A minibinder against a Microbulbifer STAS/SEC14 domain-containing protein

The target, a STAS/SEC14 domain-containing protein from Microbulbifer (possibly one domain of it): MSFQIRYDSQNRVVRMLLYGEATYANRVEAVRQLVAKYGHLQPLRVFADVRRVSKMSMTLEEQQRYGVYLGQIPALYGARVAILNRAELNTTAVMRNKARDGGLVLHSFLTERAAMKWLTSAAEVPS

The starting binder, 88 residues long: MSLESFKEFVKKNKDDLDKIVNLVYMLYFGGYKDEAKLLLKAIYEFAKENPDKIKEIIDILNEVIKYTLNEEFKSILEELVEKLEKLQ

This is the structural model for those sequences.
């Protein structure tokens, strides 16, 4: 198993935990389940913790395709996705740019408190 | 940037301490390690003047320490946590 999804009703945030090996296929599957379960929420706010991903098996091209894929999903239009990431990756910047072209706001954070503050605030610019 | 400039940055952003620690991270991994260390010193000086913020700063640093894979960066942050703990 490589992801878990739950709803945090107090914060009105969908929480995703991703772990183990990250591949294009399992990231797409995680998004499909997110949309199937919570794609009706307006606004959709997603807290995605990837700090326990042990191996990144996505090429730069696959990361770009994943970003394009995210940007094409109507349920994600106007959504905010906060990524908790320990990796010092410029590849997150690539996914962010492609997803933003499709109307999805995706930002990375080092701490849960910063991510949650942004997801639950009116401010459009993360701290 | 000088130590004094970093001290002013910390004071200006005192209500968003996660932003300050994020800048340490960005400077360190962006190749500006000396500047990252100056910013950490500015955080320490701020904590001396603002003891009510010490626990918050330690909590933020410990979360970053928990997940960072870089041993040098981890050691530098742990050193600051130890110094902050001595202020309490």

The site is made mostly of target loops, carrying Arg51, Arg52, Arg86, Ala87, Glu88, Leu110, Thr111 and Ser127, along with the helical residues Glu112, Arg113 and Ala114. The binder faces it with helix 2 (Asp18, Tyr25, Phe29), helix 4 (Glu56, Ile60, Glu63, Val64, Lys66, Tyr67) and the loop residues Asp16 and Leu69.

All structures and binding effects here come from prediction, not measurement. Each trial mutates the reference, the best binder so far, which at first is the starting design.

Trial 1. Phe29Val with Glu63Leu is predicted to render the binder far less potent at binding the target. In the reference, binder Phe29 rests against target Glu88. Binder Glu63 forms a salt bridge with target Arg51, lies against Thr111 and hydrogen-bonds to the backbone of Glu112. Leucine can make neither polar interaction, and valine has less reach than phenylalanine. The variant cannot be placed reliably on the target, and either mutation could be responsible. Both are dropped.

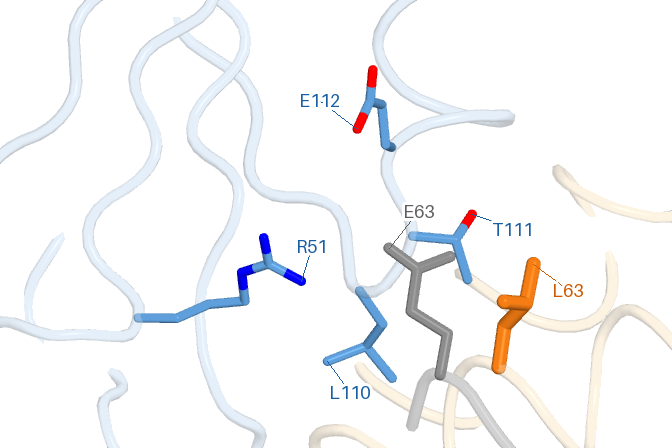
Glu63Leu with target Arg51, Leu110, Thr111 and Glu112, showing the old side chain in gray, the new one in orange and the target residues in blue. In every panel, a dashed line is a polar contact in that particular model; the description keeps to bonds found in a majority of the models.

Trial 2. Assuming the binder acquires Asp15Arg, the complex is expected to be about as stable as before. Binder Asp15 sits in a loop and only grazes target Lys117, and the arginine finds no lasting partner. The position seems too peripheral for a charge reversal to matter. The reference keeps its aspartate.

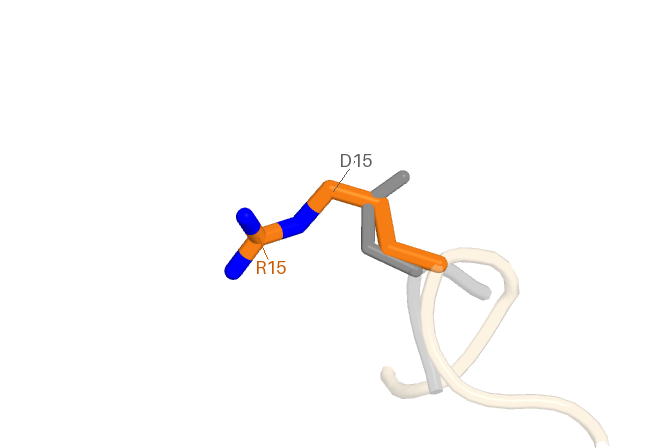
Asp15Arg, with no target residue close enough to be drawn.

Trial 3. For Lys19Glu with Tyr67Leu, the predicted direction of binding is steeply downward. Binder Lys19, on helix 2, merely brushes target Ser127, whereas binder Tyr67 lies against target Arg51 and Arg86. An aromatic ring suits the flat, charged ends of arginines, so its loss is a plausible cause. The variant has no dependable bound structure, however, and the charge reversal at 19 may contribute. Neither mutation is kept.

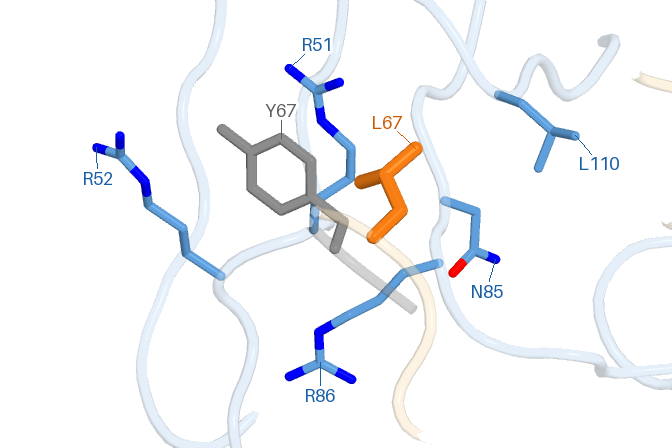
Tyr67Leu, laid onto the reference pose, with target Arg51, Arg52 and Arg86.

Trial 4. Ile60Gln with Val64Thr leaves the binder much less potent in the prediction. Binder Ile60 normally leans on target Arg113, and binder Val64 on target Leu110. Both mutations bring polar groups into nonpolar packing along helix 4, where they may shed water without gaining a hydrogen bond. No convincing placement emerges, and the reference stands.

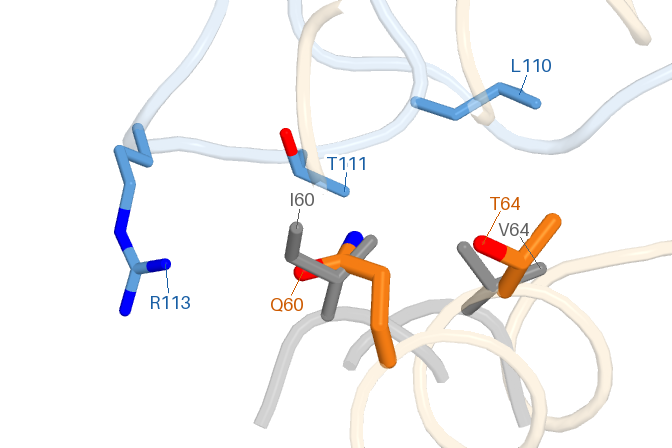
Ile60Gln and Val64Thr with target Leu110, Thr111 and Arg113.

Trial 5. With Ile60Leu and Tyr67Phe, the complex is predicted to be less stable. Binder Leu60 still meets target Arg113, and binder Phe67 keeps target Arg51 and Arg86 while adding Arg52. Elsewhere, binder Asp18 stops packing against target Arg113. Even conservative mutations can apparently unsettle a neighboring contact, though this pair alone does not show which one does so. Both are discarded.

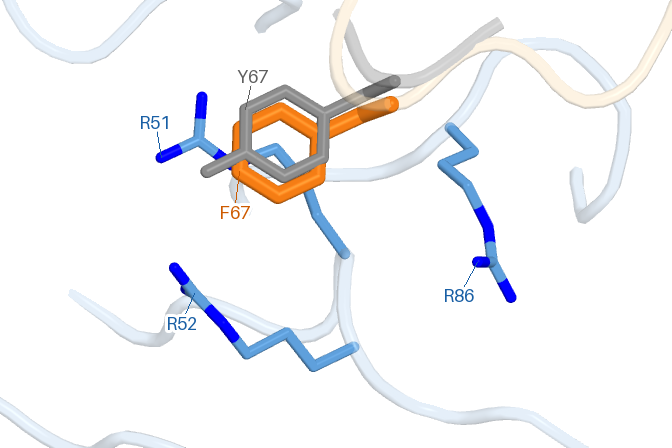
Tyr67Phe with target Arg51, Arg52 and Arg86.

Trial 6. For Ile60Leu alone, predicted binding moves downward. The leucine touches target Thr111 as well as Arg113, but binder Asp18 again loses its packing against that arginine, and binder Glu63 comes near the like-charged target Glu112. Moving the side-chain branch probably disturbs the fit here. This mutation could account for trial 5 without any harm from Tyr67Phe. Ile60 stays.

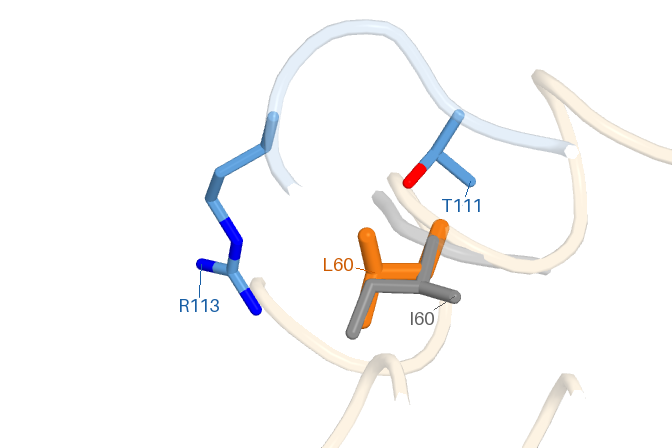
Ile60Leu with target Thr111 and Arg113.

Trial 7. Asp18Trp with Tyr67Trp is computed to make the binder far less potent. Binder Asp18 hydrogen-bonds to target Thr111, sits against Arg113 and Ala114, and pairs its charge with Arg113. Tryptophan removes that charge and adds considerable bulk. At binder position 67 it preserves aromatic character but may crowd the target arginines. Without a trustworthy bound structure the two effects cannot be told apart, and both mutations are dropped.

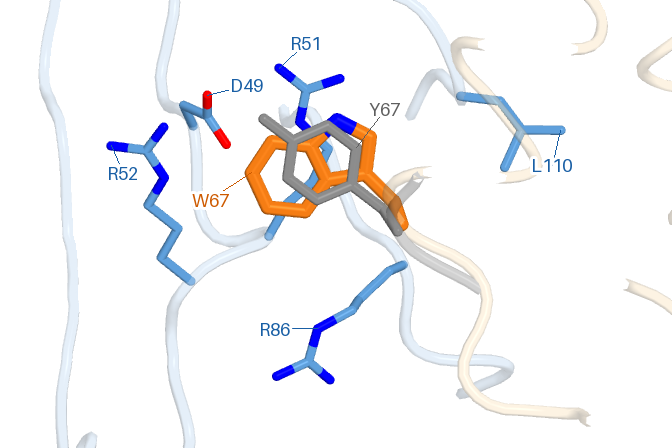
Tyr67Trp, laid onto the reference pose, with target Asp49, Arg51, Arg52 and Arg86.

Trial 8. If the binder takes on Asp18Ser and Glu63Lys, the modelled complex becomes far less stable. The pair removes the carboxylates that bridge to target Arg113 and Arg51, and the lysine would present a positive charge to Arg51. Lost charge complementarity is the likely explanation, although the variant's position on the target is too uncertain to confirm it. The reference is unchanged.

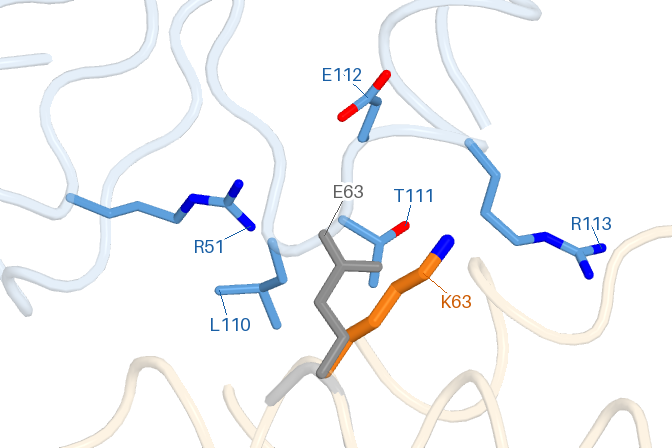
Glu63Lys, laid onto the reference pose, with target Arg51, Thr111, Glu112 and Arg113.

Trial 9. Tyr25Lys with Val64Thr sends predicted binding sharply downward. Binder Tyr25 and Val64 both cover target Leu110 in the reference. Afterward, the lysine lies against target Ala87 instead, and the threonine only skims Ala87 and Leu110. Binder Ile60 and Phe73 pick up target Thr111 and Ala87 respectively, but target Arg113 loses its salt bridge with binder Asp18 and its packing with both Asp18 and Glu56. The spread of changes suggests that the binder shifts across the site. Neither mutation is kept.

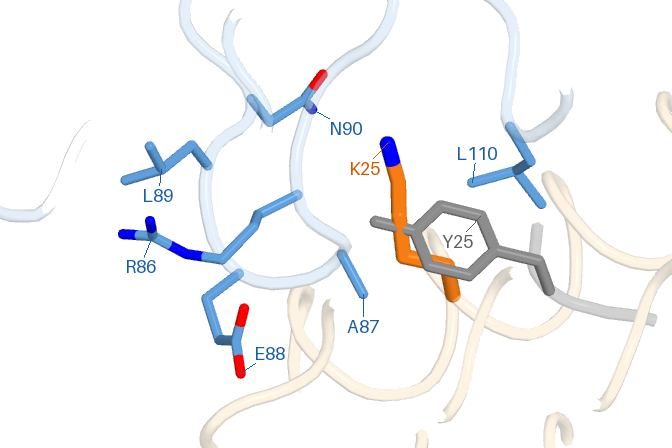
Tyr25Lys with target Arg86, Ala87, Glu88 and Leu110.

Trial 10. Glu63Asp is predicted to render the binder much less potent. The charge is the same and the side chain just one methylene shorter, yet no reliable binding arrangement remains. Binder Glu63 probably needs its full length to reach both target Arg51 and the backbone of target Glu112. The glutamate stays.

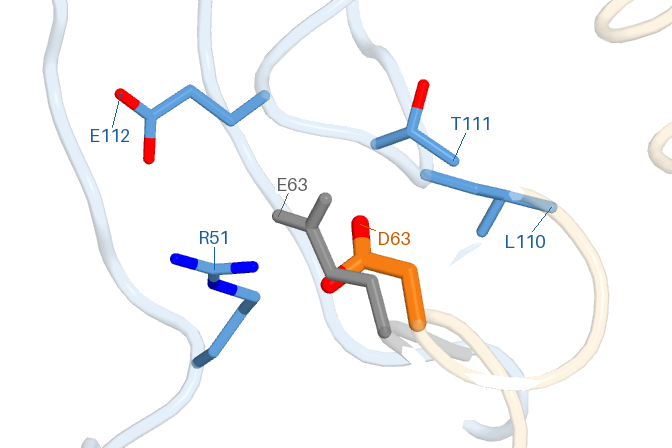
Glu63Asp with target Arg51, Leu110, Thr111 and Glu112.

Trial 11. Assuming the binder acquires Asp15Glu and Glu56Ala, the complex is expected to be less stable. Binder Glu56 lies along target Arg113 and forms a salt bridge with it. Alanine does neither, and binder Ile60 also loses its hold on that arginine. Binder Glu15 makes no persistent contact. Since position 15 tolerates arginine, the loss at 56 is the likelier cause, though it is not isolated here. Both are discarded.

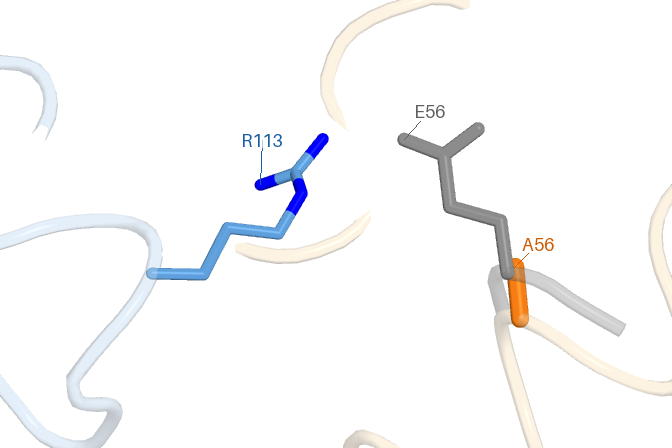
Glu56Ala with target Arg113.

Trial 12. For Tyr32Arg with Val64Ile, the predicted direction of binding is upward. Binder position 32, in a loop, has no consistent contact with the target before or after. Binder Ile64 rests on target Leu110 as valine did, and its extra carbon may fill that nonpolar space more fully. An indirect contribution from the new arginine cannot be excluded. Both mutations enter the reference.

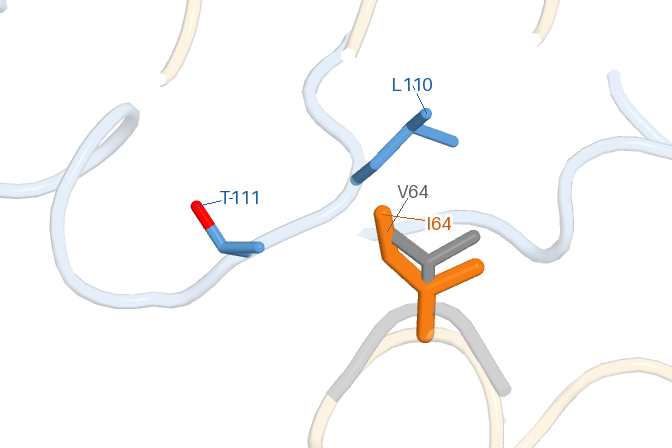
Val64Ile with target Leu110 and Thr111.

Trial 13. Glu63Asn with Leu69Phe makes the binder far less potent, by prediction, than the new reference. There, binder Leu69 touches target Arg86 and Glu88 and makes a backbone hydrogen bond to Glu88. Phenylalanine may fit that loop poorly, while asparagine at 63 lacks both the charge and the length that serve target Arg51. The variant has no well-defined placement, as with the earlier replacements of binder Glu63, and is dropped.

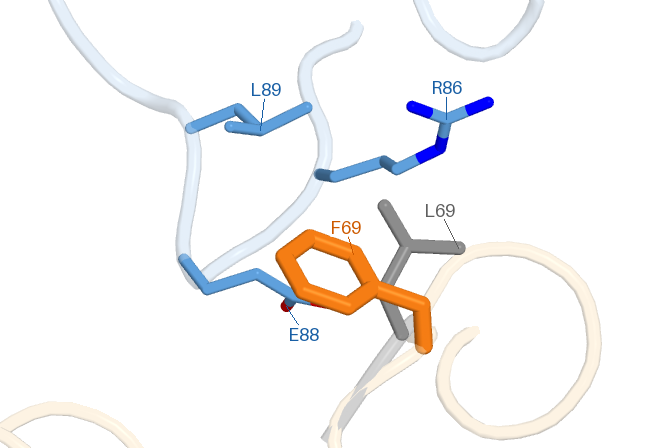
Leu69Phe, laid onto the reference pose, with target Arg86, Glu88 and Leu89.

Trial 14. With Tyr67Glu and Thr68Arg, the computed complex is much less stable. In the reference, binder Tyr67 lies against target Arg51 and makes a backbone hydrogen bond to target Arg86, while binder Thr68, in the adjoining loop, hydrogen-bonds to target Glu88. The new charges look complementary to those partners, yet they yield no credible bound structure. Ring packing and local geometry may count for more here than charge matching. The reference stands.

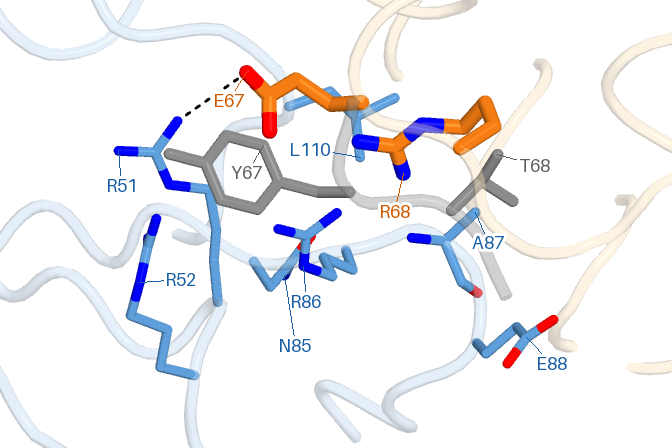
Tyr67Glu and Thr68Arg with target Arg51, Arg52, Arg86 and Glu88.

Trial 15. Phe29Trp with Leu69Lys moves predicted binding upward. Binder Trp29 covers target Ala87 and Glu88, as Phe29 does in the reference. Binder Lys69 retains the packing and backbone hydrogen bond with target Glu88 but not the contact with Arg86, and binder Tyr25 loses a hydrogen bond to the backbone of target Ala87. A broader ring could help, as could a positive charge near Glu88, although no salt bridge appears. The two are carried forward together.

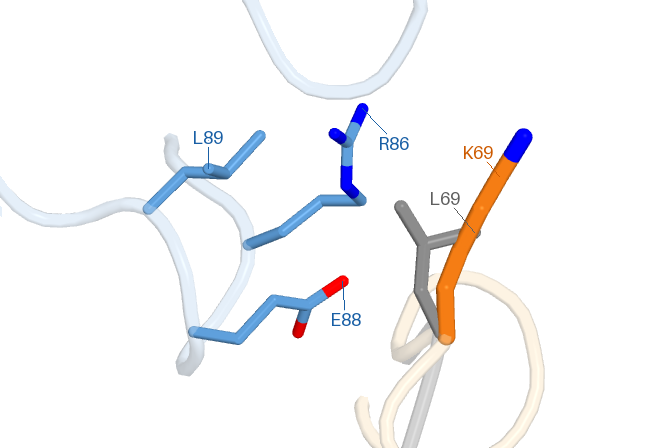
Leu69Lys with target Arg86, Glu88 and Leu89.

Trial 16. Ile64Asn with Lys69Trp is expected to leave the binder far less potent. Binder Ile64 now sits against target Leu110 and Thr111, where a polar amide is probably a poor substitute. Tryptophan at 69 puts a bulky, neutral ring in place of the flexible lysine beside target Glu88. Either change could explain why the variant cannot be positioned with confidence. Neither is kept.

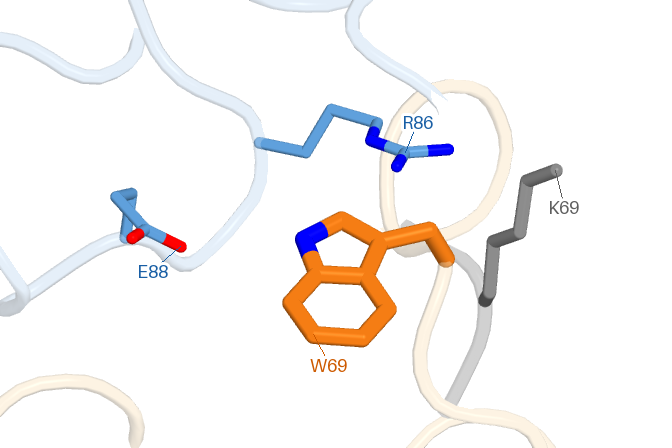
Lys69Trp with target Arg86 and Glu88.

Trial 17. If the binder acquires Glu56Arg, the complex is predicted to be far less stable. The new arginine still touches target Arg113, but like charges now meet where there was a salt bridge. Binder Asp18 also stops packing against Arg113, and binder Asp16 and Lys19 lose their contacts with target Ser127. Repulsion would explain why this costs more than the alanine-containing variant of trial 11. Glu56 stays.

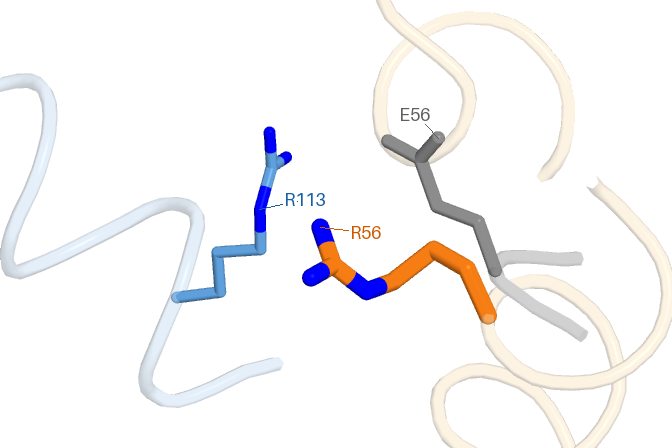
Glu56Arg with target Arg113.

Trial 18. For Tyr25Ala, the direction of computed binding is upward. Binder Tyr25 presses against target Ala87 and Leu110, whereas alanine scarcely reaches them, and binder Ile64 also loses its contact with target Thr111. These losses do not explain the gain. One possibility is that the large side chain slightly hinders the seating of helix 2, a problem the long lysine of trial 9 need not have relieved. Ala25 joins the reference.

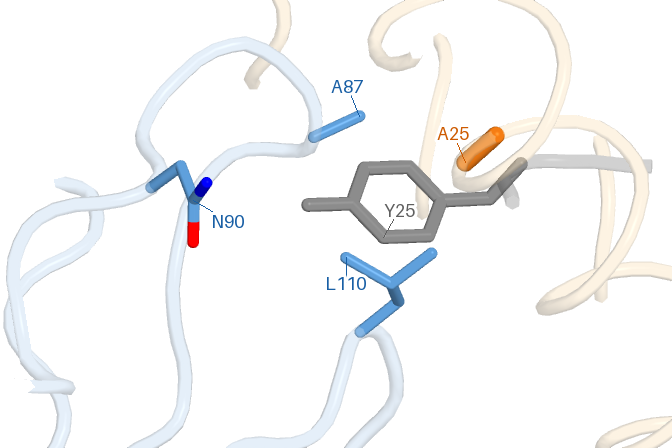
Tyr25Ala with target Ala87, Asn90 and Leu110.

Trial 19. Met26Ile with Trp29Phe is predicted to leave the binder about as potent as before. Binder position 26, on helix 2, has no sustained target contact in either form. Binder Phe29 covers target Ala87 and Glu88 just as tryptophan does, and binder Asn22 gains a contact with target Leu110. Either ring appears to serve at 29, which cautions against crediting tryptophan for trial 15. The reference keeps Met26 and Trp29.

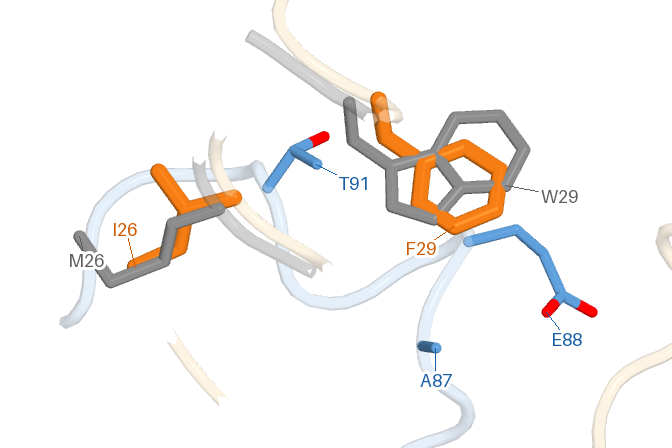
Trp29Phe and Met26Ile with target Ala87, Glu88 and Thr91.

The best design is the one from trial 18, carrying Tyr25Ala, Phe29Trp, Tyr32Arg, Val64Ile and Leu69Lys. It is predicted to bind far better than the starting design, and its interface is modelled with confidence.

Its sequence: MSLESFKEFVKKNKDDLDKIVNLVAMLYWGGRKDEAKLLLKAIYEFAKENPDKIKEIIDILNEIIKYTKNEEFKSILEELVEKLEKLQ

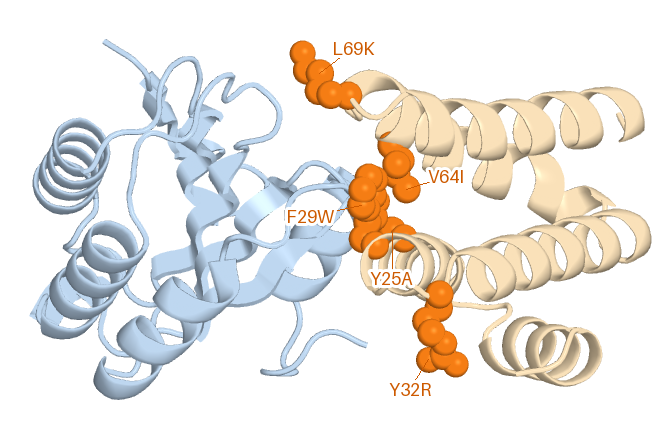
The whole final complex, with the target in pale blue, the binder in pale orange and the side chains that differ from the start as orange spheres.

The predictions favor a binder that meets this target's arginines with precisely placed acids. Binder Asp18 and Glu56 both pair with target Arg113, and binder Ile60 packs against it, doing better than leucine. Binder Glu63 links target Arg51 to the backbone of Glu112, and even aspartate fails to replace it. At binder position 67, tyrosine suits target Arg51, Arg52 and Arg86. Phenylalanine preserves that packing, while leucine, tryptophan and glutamate appear only in double mutants with much weaker predicted binding.

Around these anchors, the predictions favor a nonpolar, branched side chain at binder position 64 against target Leu110, a small alanine at 25, and an aromatic ring at 29 over target Ala87 and Glu88. The binder loop holds target Glu88 through hydrogen bonds from Thr68 and the backbone at 69. Ile64, Arg32, Trp29 and Lys69 all arrive in pairs, so their individual worth is unresolved, and binder positions 15, 26 and 32 make little or no direct contact.

The changes to avoid, by these predictions, are removing, shortening or reversing the acids that face target Arg51 and Arg113. On the less direct evidence of paired mutations, polar side chains at binder positions 60 and 64 and bulky rings at 69 are also best avoided.